# A Helical Minibinder on a HEAT Repeat Domain

Target, a HEAT repeat domain-containing protein from a Paracoccaceae bacterium: MAKKSPINLKELERFYDLNHEKEDFPDNLLNQLPDDEFENANTWLLKRYLENDNRLPADIEIRILDLLPHLSGWEAKLHLLQILPYITVPKSRSSTIKEILLALIKENNKFIRAWAYNGLYHLQTCHPEYKTEMITLLNNAYSNEAPSIKARIRNILRDDEWLS

Starting binder, a minibinder of 86 residues: SRRARTLRLIRKIRAMKRKLEEGRAMGPRLSQKARDRLDFDGAFLIAAARAYLRAQEENGVPPTRELNAVARLADELERALERLRA

Computed backbone of the complex, before any changes:
Amino acid sequence: MAKKSPINLKELERFYDLNHEKEDFPDNLLNQLPDDEFENANTWLLKRYLENDNRLPADIEIRILDLLPHLSGWEAKLHLLQILPYITVPKSRSSTIKEILLALIKENNKFIRAWAYNGLYHLQTCHPEYKTEMITLLNNAYSNEAPSIKARIRNILRDDEWLS
Amino acid sequence: SRRARTLRLIRKIRAMKRKLEEGRAMGPRLSQKARDRLDFDGAFLIAAARAYLRAQEENGVPPTRELNAVARLADELERALERLRA
Repeated sequence: MAKKSPINLKELERFYDLNHEKEDFPDNLLNQLPDDEFENANTWLLKRYLENDNRLPADIEIRILDLLPHLSGWEAKLHLLQILPYITVPKSRSSTIKEILLALIKENNKFIRAWAYNGLYHLQTCHPEYKTEMITLLNNAYSNEAPSIKARIRNILRDDEWLS
Repeated sequence: SRRARTLRLIRKIRAMKRKLEEGRAMGPRLSQKARDRLDFDGAFLIAAARAYLRAQEENGVPPTRELNAVARLADELERALERLRA
């Protein structure tokens, strides 16, 4: 029997519904981090905020990027990887984020690997100097990865008409 | 461990309760921005604590002394938040 998520989403959804329109909602969430006990809840709330078409100022985006190496739980890391397509990675952070993502594609957890590949794709959209390296990496991973990760990589390559 | 995580949560709830009580005691000296921050942090901690409790219950964890303390302290925190909002 597979273990269920440690987060009861009903309480978090109610909190989001009551608070997401308040000024400084993302700033207030980030002010509570890092925190081992609540990083899953905070990063889930940030993810929901961005999935509902909200935008972040550049300083908040940088704080999110700087948070990633300090998260202790892989679920919180997964949330930030899922956030990454909604934010811009500035040049000042691109090398560090690339190194983190390259480490994450080596993780045993296939959900982490899948979204880390998505993150590497996103990074080259922000900084085209990485394009050739990322194309090579994604094509190689397509040949060598688990089926669910192959499917994600195929969708990435198809949507941009990258190599076929 | 679960027990260690639960004890850290208890400490966080108590600390937040003190912050809400101190904020209320400041009355008009507490700026609106500071009041809004306390309200947000208090409401978040109540929600996160109750989410934690429900997850333990859903995973079949029996109600330990520490988990019962979290439940009681979340209720106390909620009342402190209500007083701040009044």

HEAT repeats are pairs of helices that stack side by side into an extended scaffold. The site here was made mostly of helical target residues, from K10 to L45, with loop residues K4 to N8 at one edge and K22 and D35 nearby. It combined a greasy surface (F15, F25, L29, F38, A41, L45) with acidic residues (E11, D35, E37) and several asparagines.

The binder met it mainly through its second helix. Binder F40 packed on target F15, F25, N28 and L29, while binder F44 packed on F15, Q32, F38, A41, N42 and L45. Further along, binder R54 formed a salt bridge with target E11, and E58 hydrogen-bonded to N8. From the first helix, binder R8 and K12 paired with target acids.

Structures and binding changes alike were computed with a predictive model; nothing was measured in the lab. Each design was compared with the reference, the best design up to that point.

## 1. A43Q + A51S

Both edits lay on the binder's second helix. A43 packed on target F15, and A51 packed on target E11. Each alanine offered only a small nonpolar surface.

Note on A43Q + A51S: predicted binding went up, and the pair became the new reference. Q43 kept its packing on F15 and added a hydrogen bond to target N19. S51 hydrogen-bonded to the backbone of target N8, and also packed on N8 and E11. Small polar side chains probably suited this mixed surface better than alanine, though the two edits were not separated.

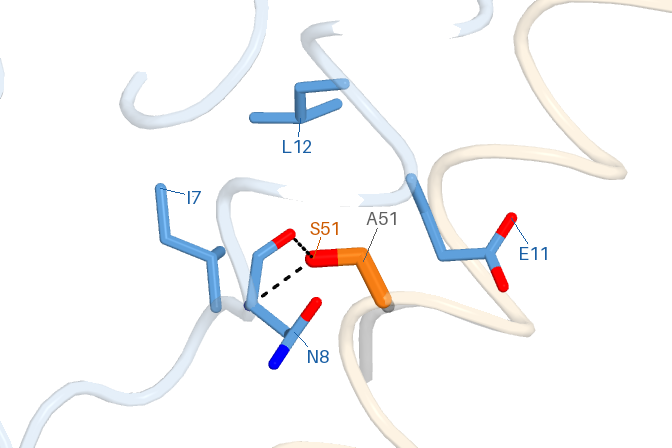
Close-up of A51S, with the old side chain in gray, the new one in orange and target residues I7, N8, E11 and L12 in blue. These views use one predicted model apiece and draw its polar contacts as dashes; only those that persist from model to model count as bonds in the text.

## 2. F44Y

Binder F44 sat mid-helix among target F15, Q32, F38, A41, N42 and L45. The edit kept the aromatic ring and added a hydroxyl group.

For the F44Y variant, the predicted affinity declined by a wide margin, so F44 stayed in the reference. Y44 kept most of the packing and gained a hydrogen bond to target N42, but lost its contact with A41. The likely reason is that a polar hydroxyl was poorly placed in a largely greasy pocket.

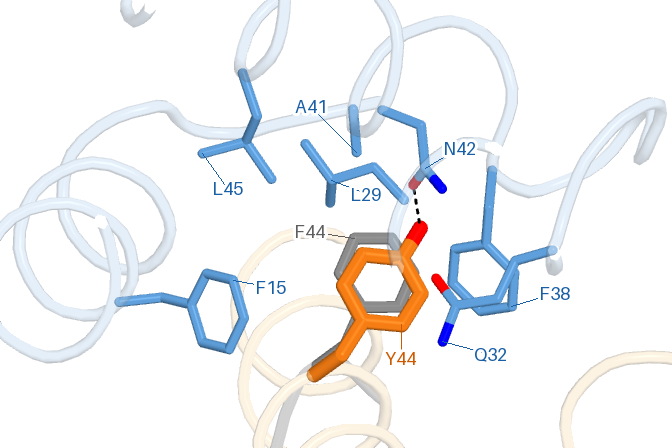
Close-up of F44Y, with target residues F15, L29, Q32, F38, A41, N42 and L45.

## 3. R54L

Binder R54, toward the end of the second helix, packed on target N8 and E11 and formed a salt bridge with E11. Leucine is nonpolar and carries no charge.

Swapping in R54L was predicted to leave a much weaker binder of the target, and the reference was unchanged. The binder was modelled in a different pose, where L54 had no steady contact with the target. Losing the positive charge opposite E11 probably mattered.

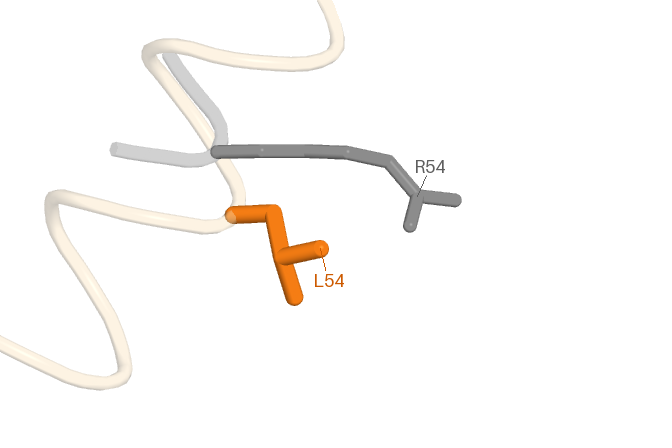
Close-up of R54L, with the old binder laid onto the new pose and no target residue close enough to be drawn.

## 4. F40Y + N59Q

Binder F40 packed on target F15, F25, N28 and L29. Binder N59, near the far end of the same helix, hydrogen-bonded to the backbone of target K3.

With F40Y + N59Q on the binder, predicted affinity decreased sharply relative to the reference, which was kept. Y40 lost L29 and touched N19 instead, while Q59 made no steady contact. Binder D41 also lost its hydrogen bond to target Q32. A hydroxyl group in a greasy contact may have been costly, but the pair leaves each edit's share unknown.

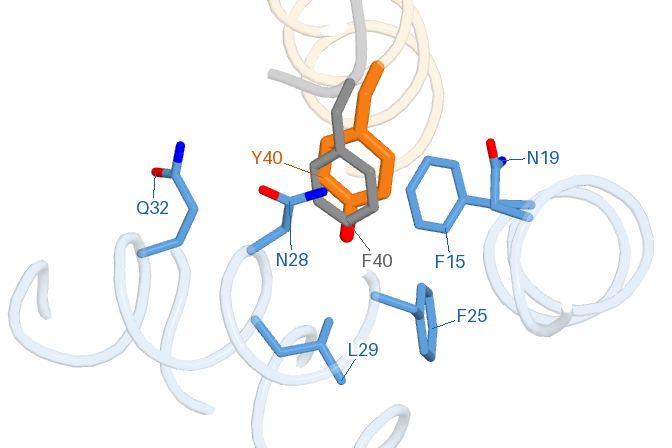
Close-up of F40Y, with target residues F15, N19, F25, N28, L29 and Q32.

## 5. A48Y

Binder A48 lay one helical turn beyond F44. In the reference it had no steady contact with the target, so the edit put a large aromatic side chain where there had been a small one.

The binder bearing A48Y was predicted to stick to the target better than the reference, and it took over that role. Y48 packed on target I7, F38 and A41 and hydrogen-bonded to the backbone of E37. Some contacts elsewhere were lost, including the one between binder D41 and target Q32. The aromatic ring probably covered greasy surface that alanine had left open.

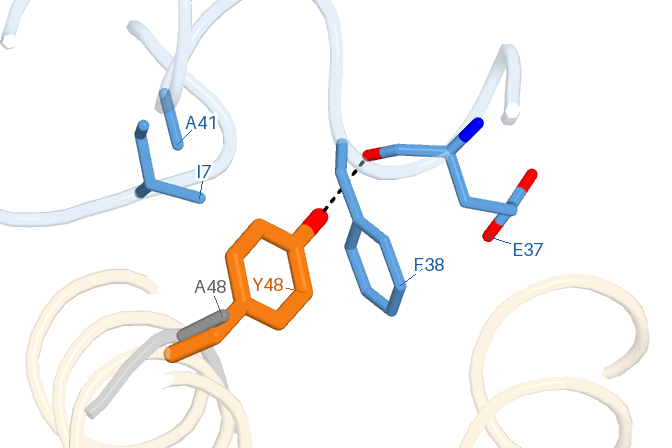
Close-up of A48Y, with target residues I7, E37, F38 and A41.

## 6. E58Y + N59Y

These neighbors sat near the end of the second helix, by the target's first loop. Binder E58 hydrogen-bonded to target N8, and N59 packed on K4.

Versus the reference, the E58Y + N59Y variant was probably an equally good binder, by prediction, and it was not carried forward. Y58 lost its contact with the target, whereas Y59 still packed on K4 and gained a hydrogen bond to the backbone of S5. The gain may have offset the loss.

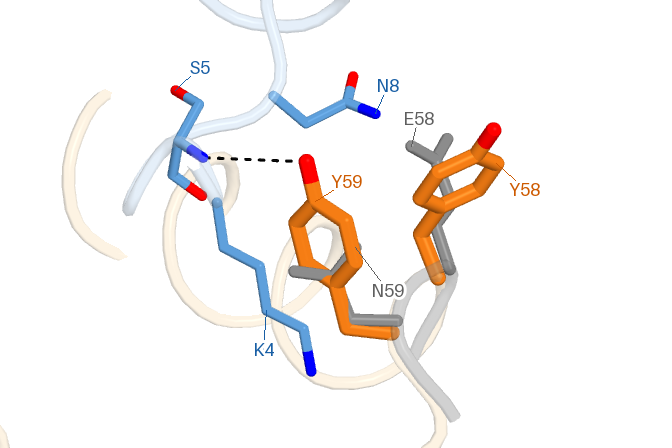
Close-up of E58Y and N59Y, with target residues K4, S5 and N8.

## 7. F40Y + F44L

This design changed both phenylalanines at the center of the interface. F40 packed on target F15, F25, N28 and L29, and F44 on F15, Q32, F38, A41, N42 and L45.

Note on F40Y + F44L: predicted binding went down steeply, and both phenylalanines were retained. The model gave no dependable placement for the binder, so there were no new contacts to read. One edit added polarity and the other removed an aromatic ring; either could have hurt.

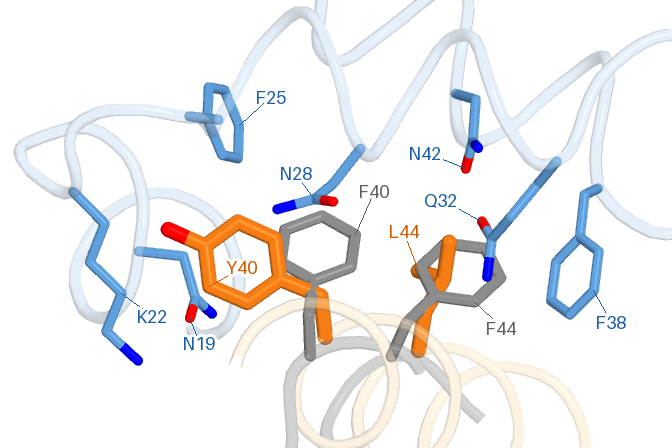
Close-up of F40Y and F44L, with target residues N19, K22, F25, N28, Q32, F38 and N42.

## 8. D39E + R50I

Binder D39, at the start of the second helix, only grazed target K22. Binder R50, farther along, packed on target E11.

For the D39E + R50I variant, the predicted affinity declined greatly, and the reference stood. E39 had no steady contact. I50 still packed on E11, but without a positive charge to complement the acid, which may account for part of the drop. The two effects were not isolated.

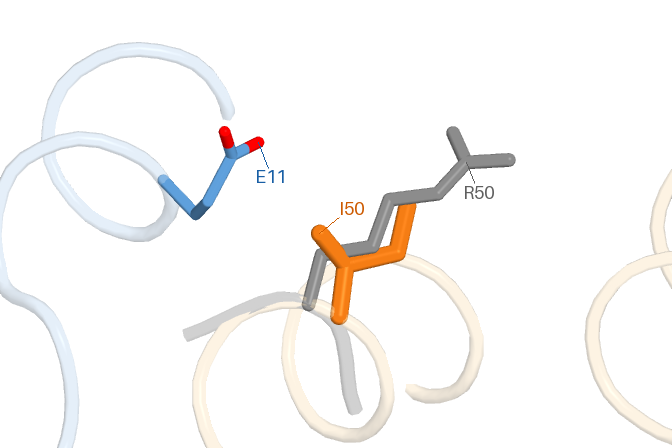
Close-up of R50I, with target residue E11.

## 9. E58D

Binder E58 hydrogen-bonded to target N8. Aspartate carries the same negative charge on a shorter side chain.

Swapping in E58D was predicted to leave an equally good binder of the target, and E58 was kept. D58 made the same hydrogen bond to N8, which fits the close chemical likeness of the two acids.

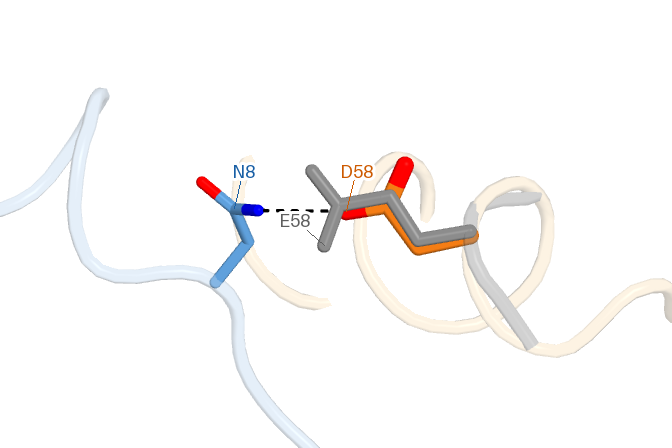
Close-up of E58D, with target residue N8.

## 10. F44W

The edit returned to binder F44 and its pocket of target F15, Q32, F38, A41, N42 and L45, this time with a larger aromatic side chain.

With F44W on the binder, predicted affinity decreased relative to the reference, and F44 remained. W44 hydrogen-bonded to target N42 but lost its packing on A41 and L45. Tryptophan was probably too bulky to fill the pocket as phenylalanine did.

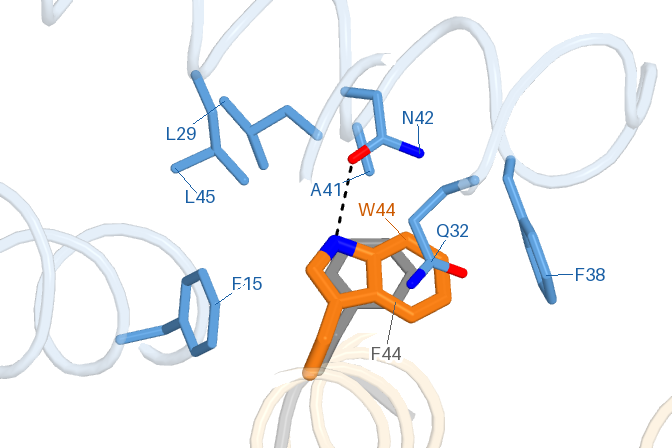
Close-up of F44W, with target residues F15, L29, Q32, F38, A41, N42 and L45.

## 11. F44E

Here the same binder position, with the same six target neighbors, received a negatively charged side chain.

The binder bearing F44E was predicted to stick to the target far worse than the reference, so F44 was again retained. No reliable pose emerged from the model. Burying a charge against greasy residues is unfavorable, and that is the likely cause.

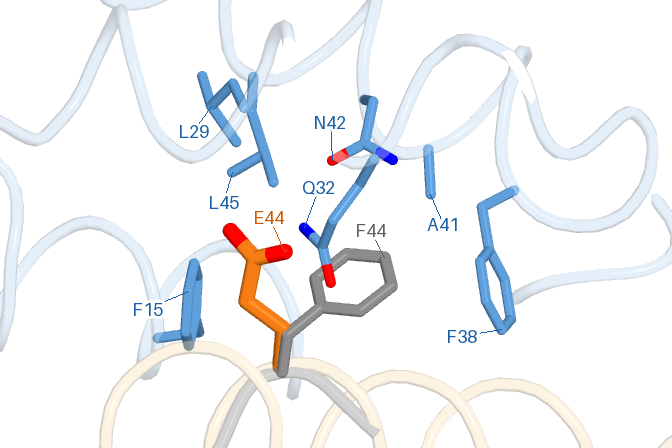
Close-up of F44E, laid onto the earlier design's pose, with target residues F15, L29, Q32, F38, A41, N42 and L45.

## 12. R50Q

Binder R50 packed on target E11. Glutamine is polar but uncharged.

Versus the reference, the R50Q variant was probably much the weaker binder, by prediction, and R50 was kept. The model could not place this binder with confidence, so no contacts could be compared. Loss of positive charge near E11 is a plausible reason.

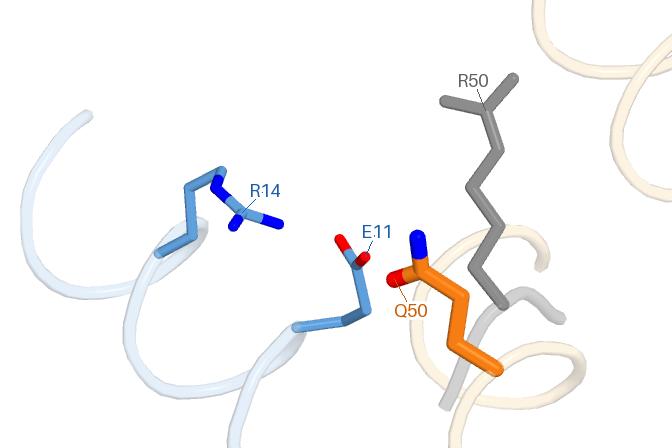
Close-up of R50Q, laid onto the earlier design's pose, with target residues E11 and R14.

## 13. R37N + E58Y

Binder R37, just ahead of the second helix's main contacts, packed on target N31. Binder E58, near the other end, hydrogen-bonded to N8.

Note on R37N + E58Y: predicted binding went down heavily, and neither edit was adopted. The pose shifted, N37 merely brushed target N28, and Y58 made no steady contact. The shorter, uncharged asparagine may have given up useful reach, but the pair does not settle which edit did the harm.

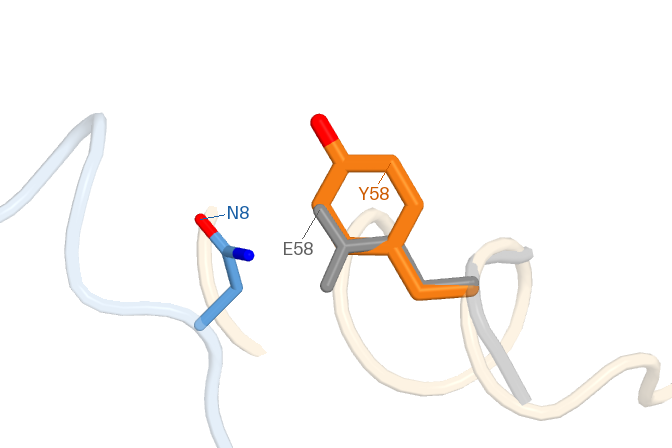
Close-up of E58Y, with target residue N8.

## 14. R8S + R37Q

Binder R8, on the first helix, formed a salt bridge with target E37. Binder R37 packed on N31.

For the R8S + R37Q variant, the predicted affinity declined, and both arginines stayed. S8 hydrogen-bonded to E37, and Q37 gained hydrogen bonds to N31 and the backbone of N28. However, binder R5 lost its own salt bridge with E37. Weaker charge pairing there may have outweighed the new hydrogen bonds.

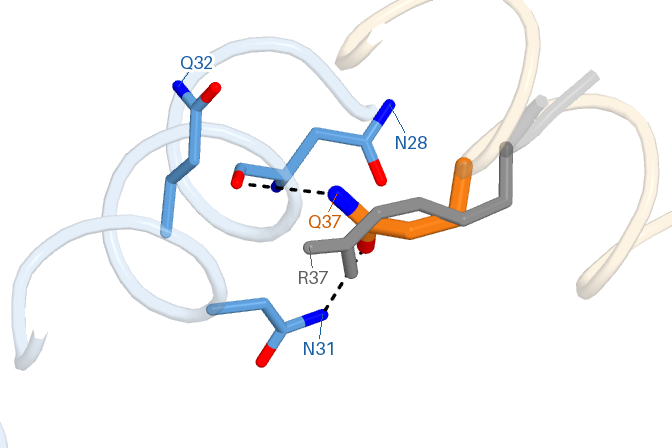
Close-up of R37Q, with target residues N28, N31 and Q32.

## 15. R8K + Y48N

Binder R8 formed a salt bridge with target E37. Binder Y48 packed on I7, F38 and A41 and hydrogen-bonded to the backbone of E37.

Swapping in R8K + Y48N was predicted to leave a far weaker binder of the target, and the reference held. The modelled pose was too uncertain to interpret. Lysine preserved the charge at position 8, while asparagine removed an aromatic ring from a greasy patch, so Y48N is the likelier culprit, though unproven.

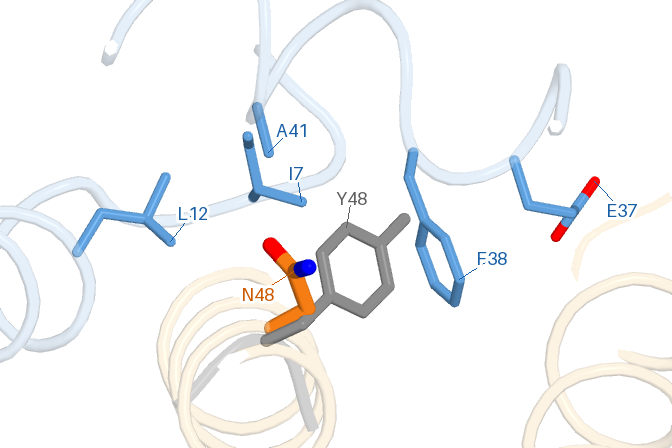
Close-up of Y48N, laid onto the earlier design's pose, with target residues I7, L12, E37, F38 and A41.

## 16. L45M

Binder L45, next to F44, packed on target F38. Methionine is also nonpolar, with a more flexible side chain.

With L45M on the binder, predicted affinity increased relative to the reference, and M45 was carried forward. M45 still packed on F38. Elsewhere, Y48 gained a hydrogen bond to target E37 and D41 regained one to Q32, while R8 lost its salt bridge with E37. Methionine's flexibility may have eased the fit, but its own contact hardly explains the gain.

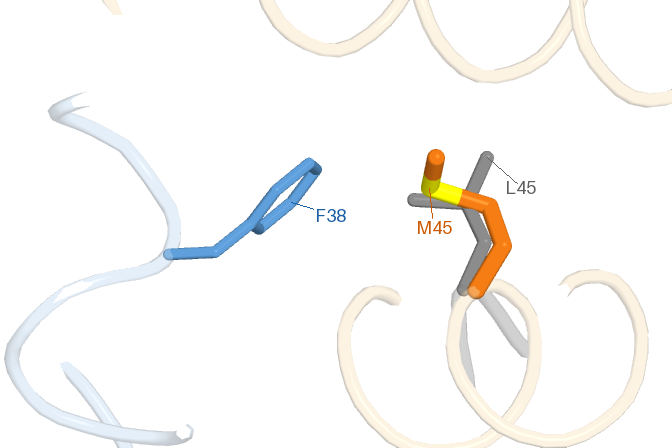
Close-up of L45M, with target residue F38.

## 17. R37Y

Binder R37 packed on target N31. Tyrosine exchanged a long, charged side chain for an aromatic one.

The binder bearing R37Y was predicted to stick to the target worse than the reference, and R37 was kept. Y37 packed on target N28 instead of N31. Loss of the positive charge may have contributed, but the contacts alone do not explain the drop.

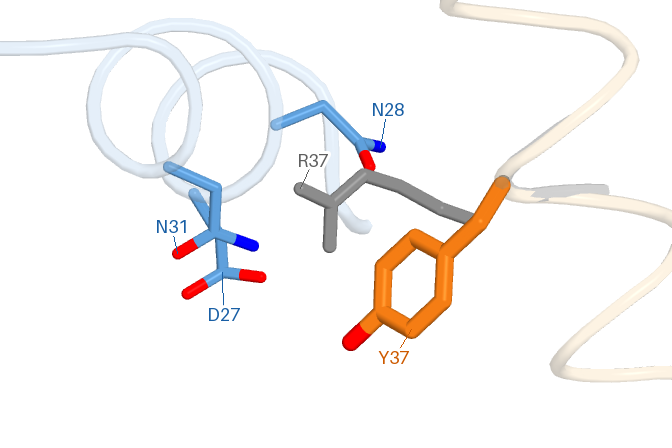
Close-up of R37Y, with target residues D27, N28 and N31.

## 18. Q56W

Binder Q56 hydrogen-bonded to the backbone of target P6. Tryptophan is much larger and mostly nonpolar.

Versus the reference, the Q56W variant was probably much the weaker binder, by prediction, and Q56 stayed. No trustworthy pose was obtained. The added bulk may not have been tolerated beside the loop, although this remains a guess.

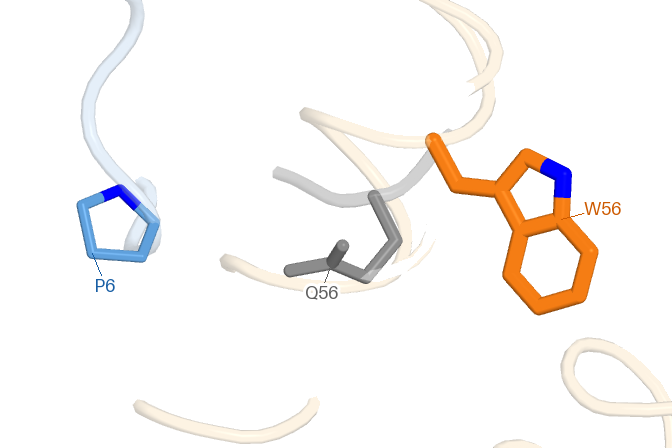
Close-up of Q56W, laid onto the earlier design's pose, with target residue P6.

## The resulting binder

The best design was the one reached with L45M. It carried A43Q, L45M, A48Y and A51S, and was predicted to bind far better than the starting binder, with a confidently modelled interface.

Best design: SRRARTLRLIRKIRAMKRKLEEGRAMGPRLSQKARDRLDFDGQFMIAYARSYLRAQEENGVPPTRELNAVARLADELERALERLRA

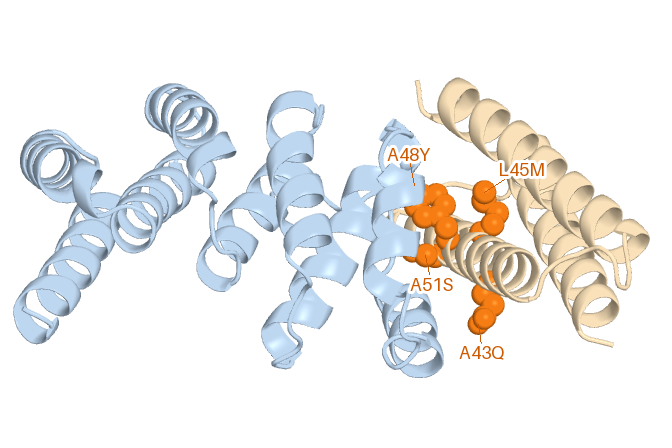
The whole final complex, with the target in pale blue, the binder in pale orange and the side chains that differ from the start as orange spheres.

## What this target wants from a binder

The predictions favored a greasy center on the binder's second helix. Position 44 called for phenylalanine: tyrosine, tryptophan and glutamate each lowered predicted binding on their own, and leucine did so alongside F40Y. Phenylalanine also looked preferable at position 40, though tyrosine was only tried there with other edits. Tyrosine at 48 covered target I7, F38 and A41, and methionine at 45 suited F38.

Around that center, the predictions favored positive charge facing target E11. Binder R54 and R50 were both sensitive to losing it, most clearly in R54L and R50Q. Every replacement of R37 accompanied a drop, but only tyrosine was tested alone. Near target E37, positive charge looked helpful, yet R8 itself was never isolated, and its salt bridge was absent from the best design.

Toward the target's first loop, small or polar side chains did well. S51 and Q43 came in together with a gain, and Q56 was best left alone. Position 58 was more forgiving: aspartate matched glutamate, and tyrosine held even when paired with N59Y. Overall, the predictions advise against polar or charged groups in the central pocket, loss of arginine opposite E11, and a bulky aromatic at position 56.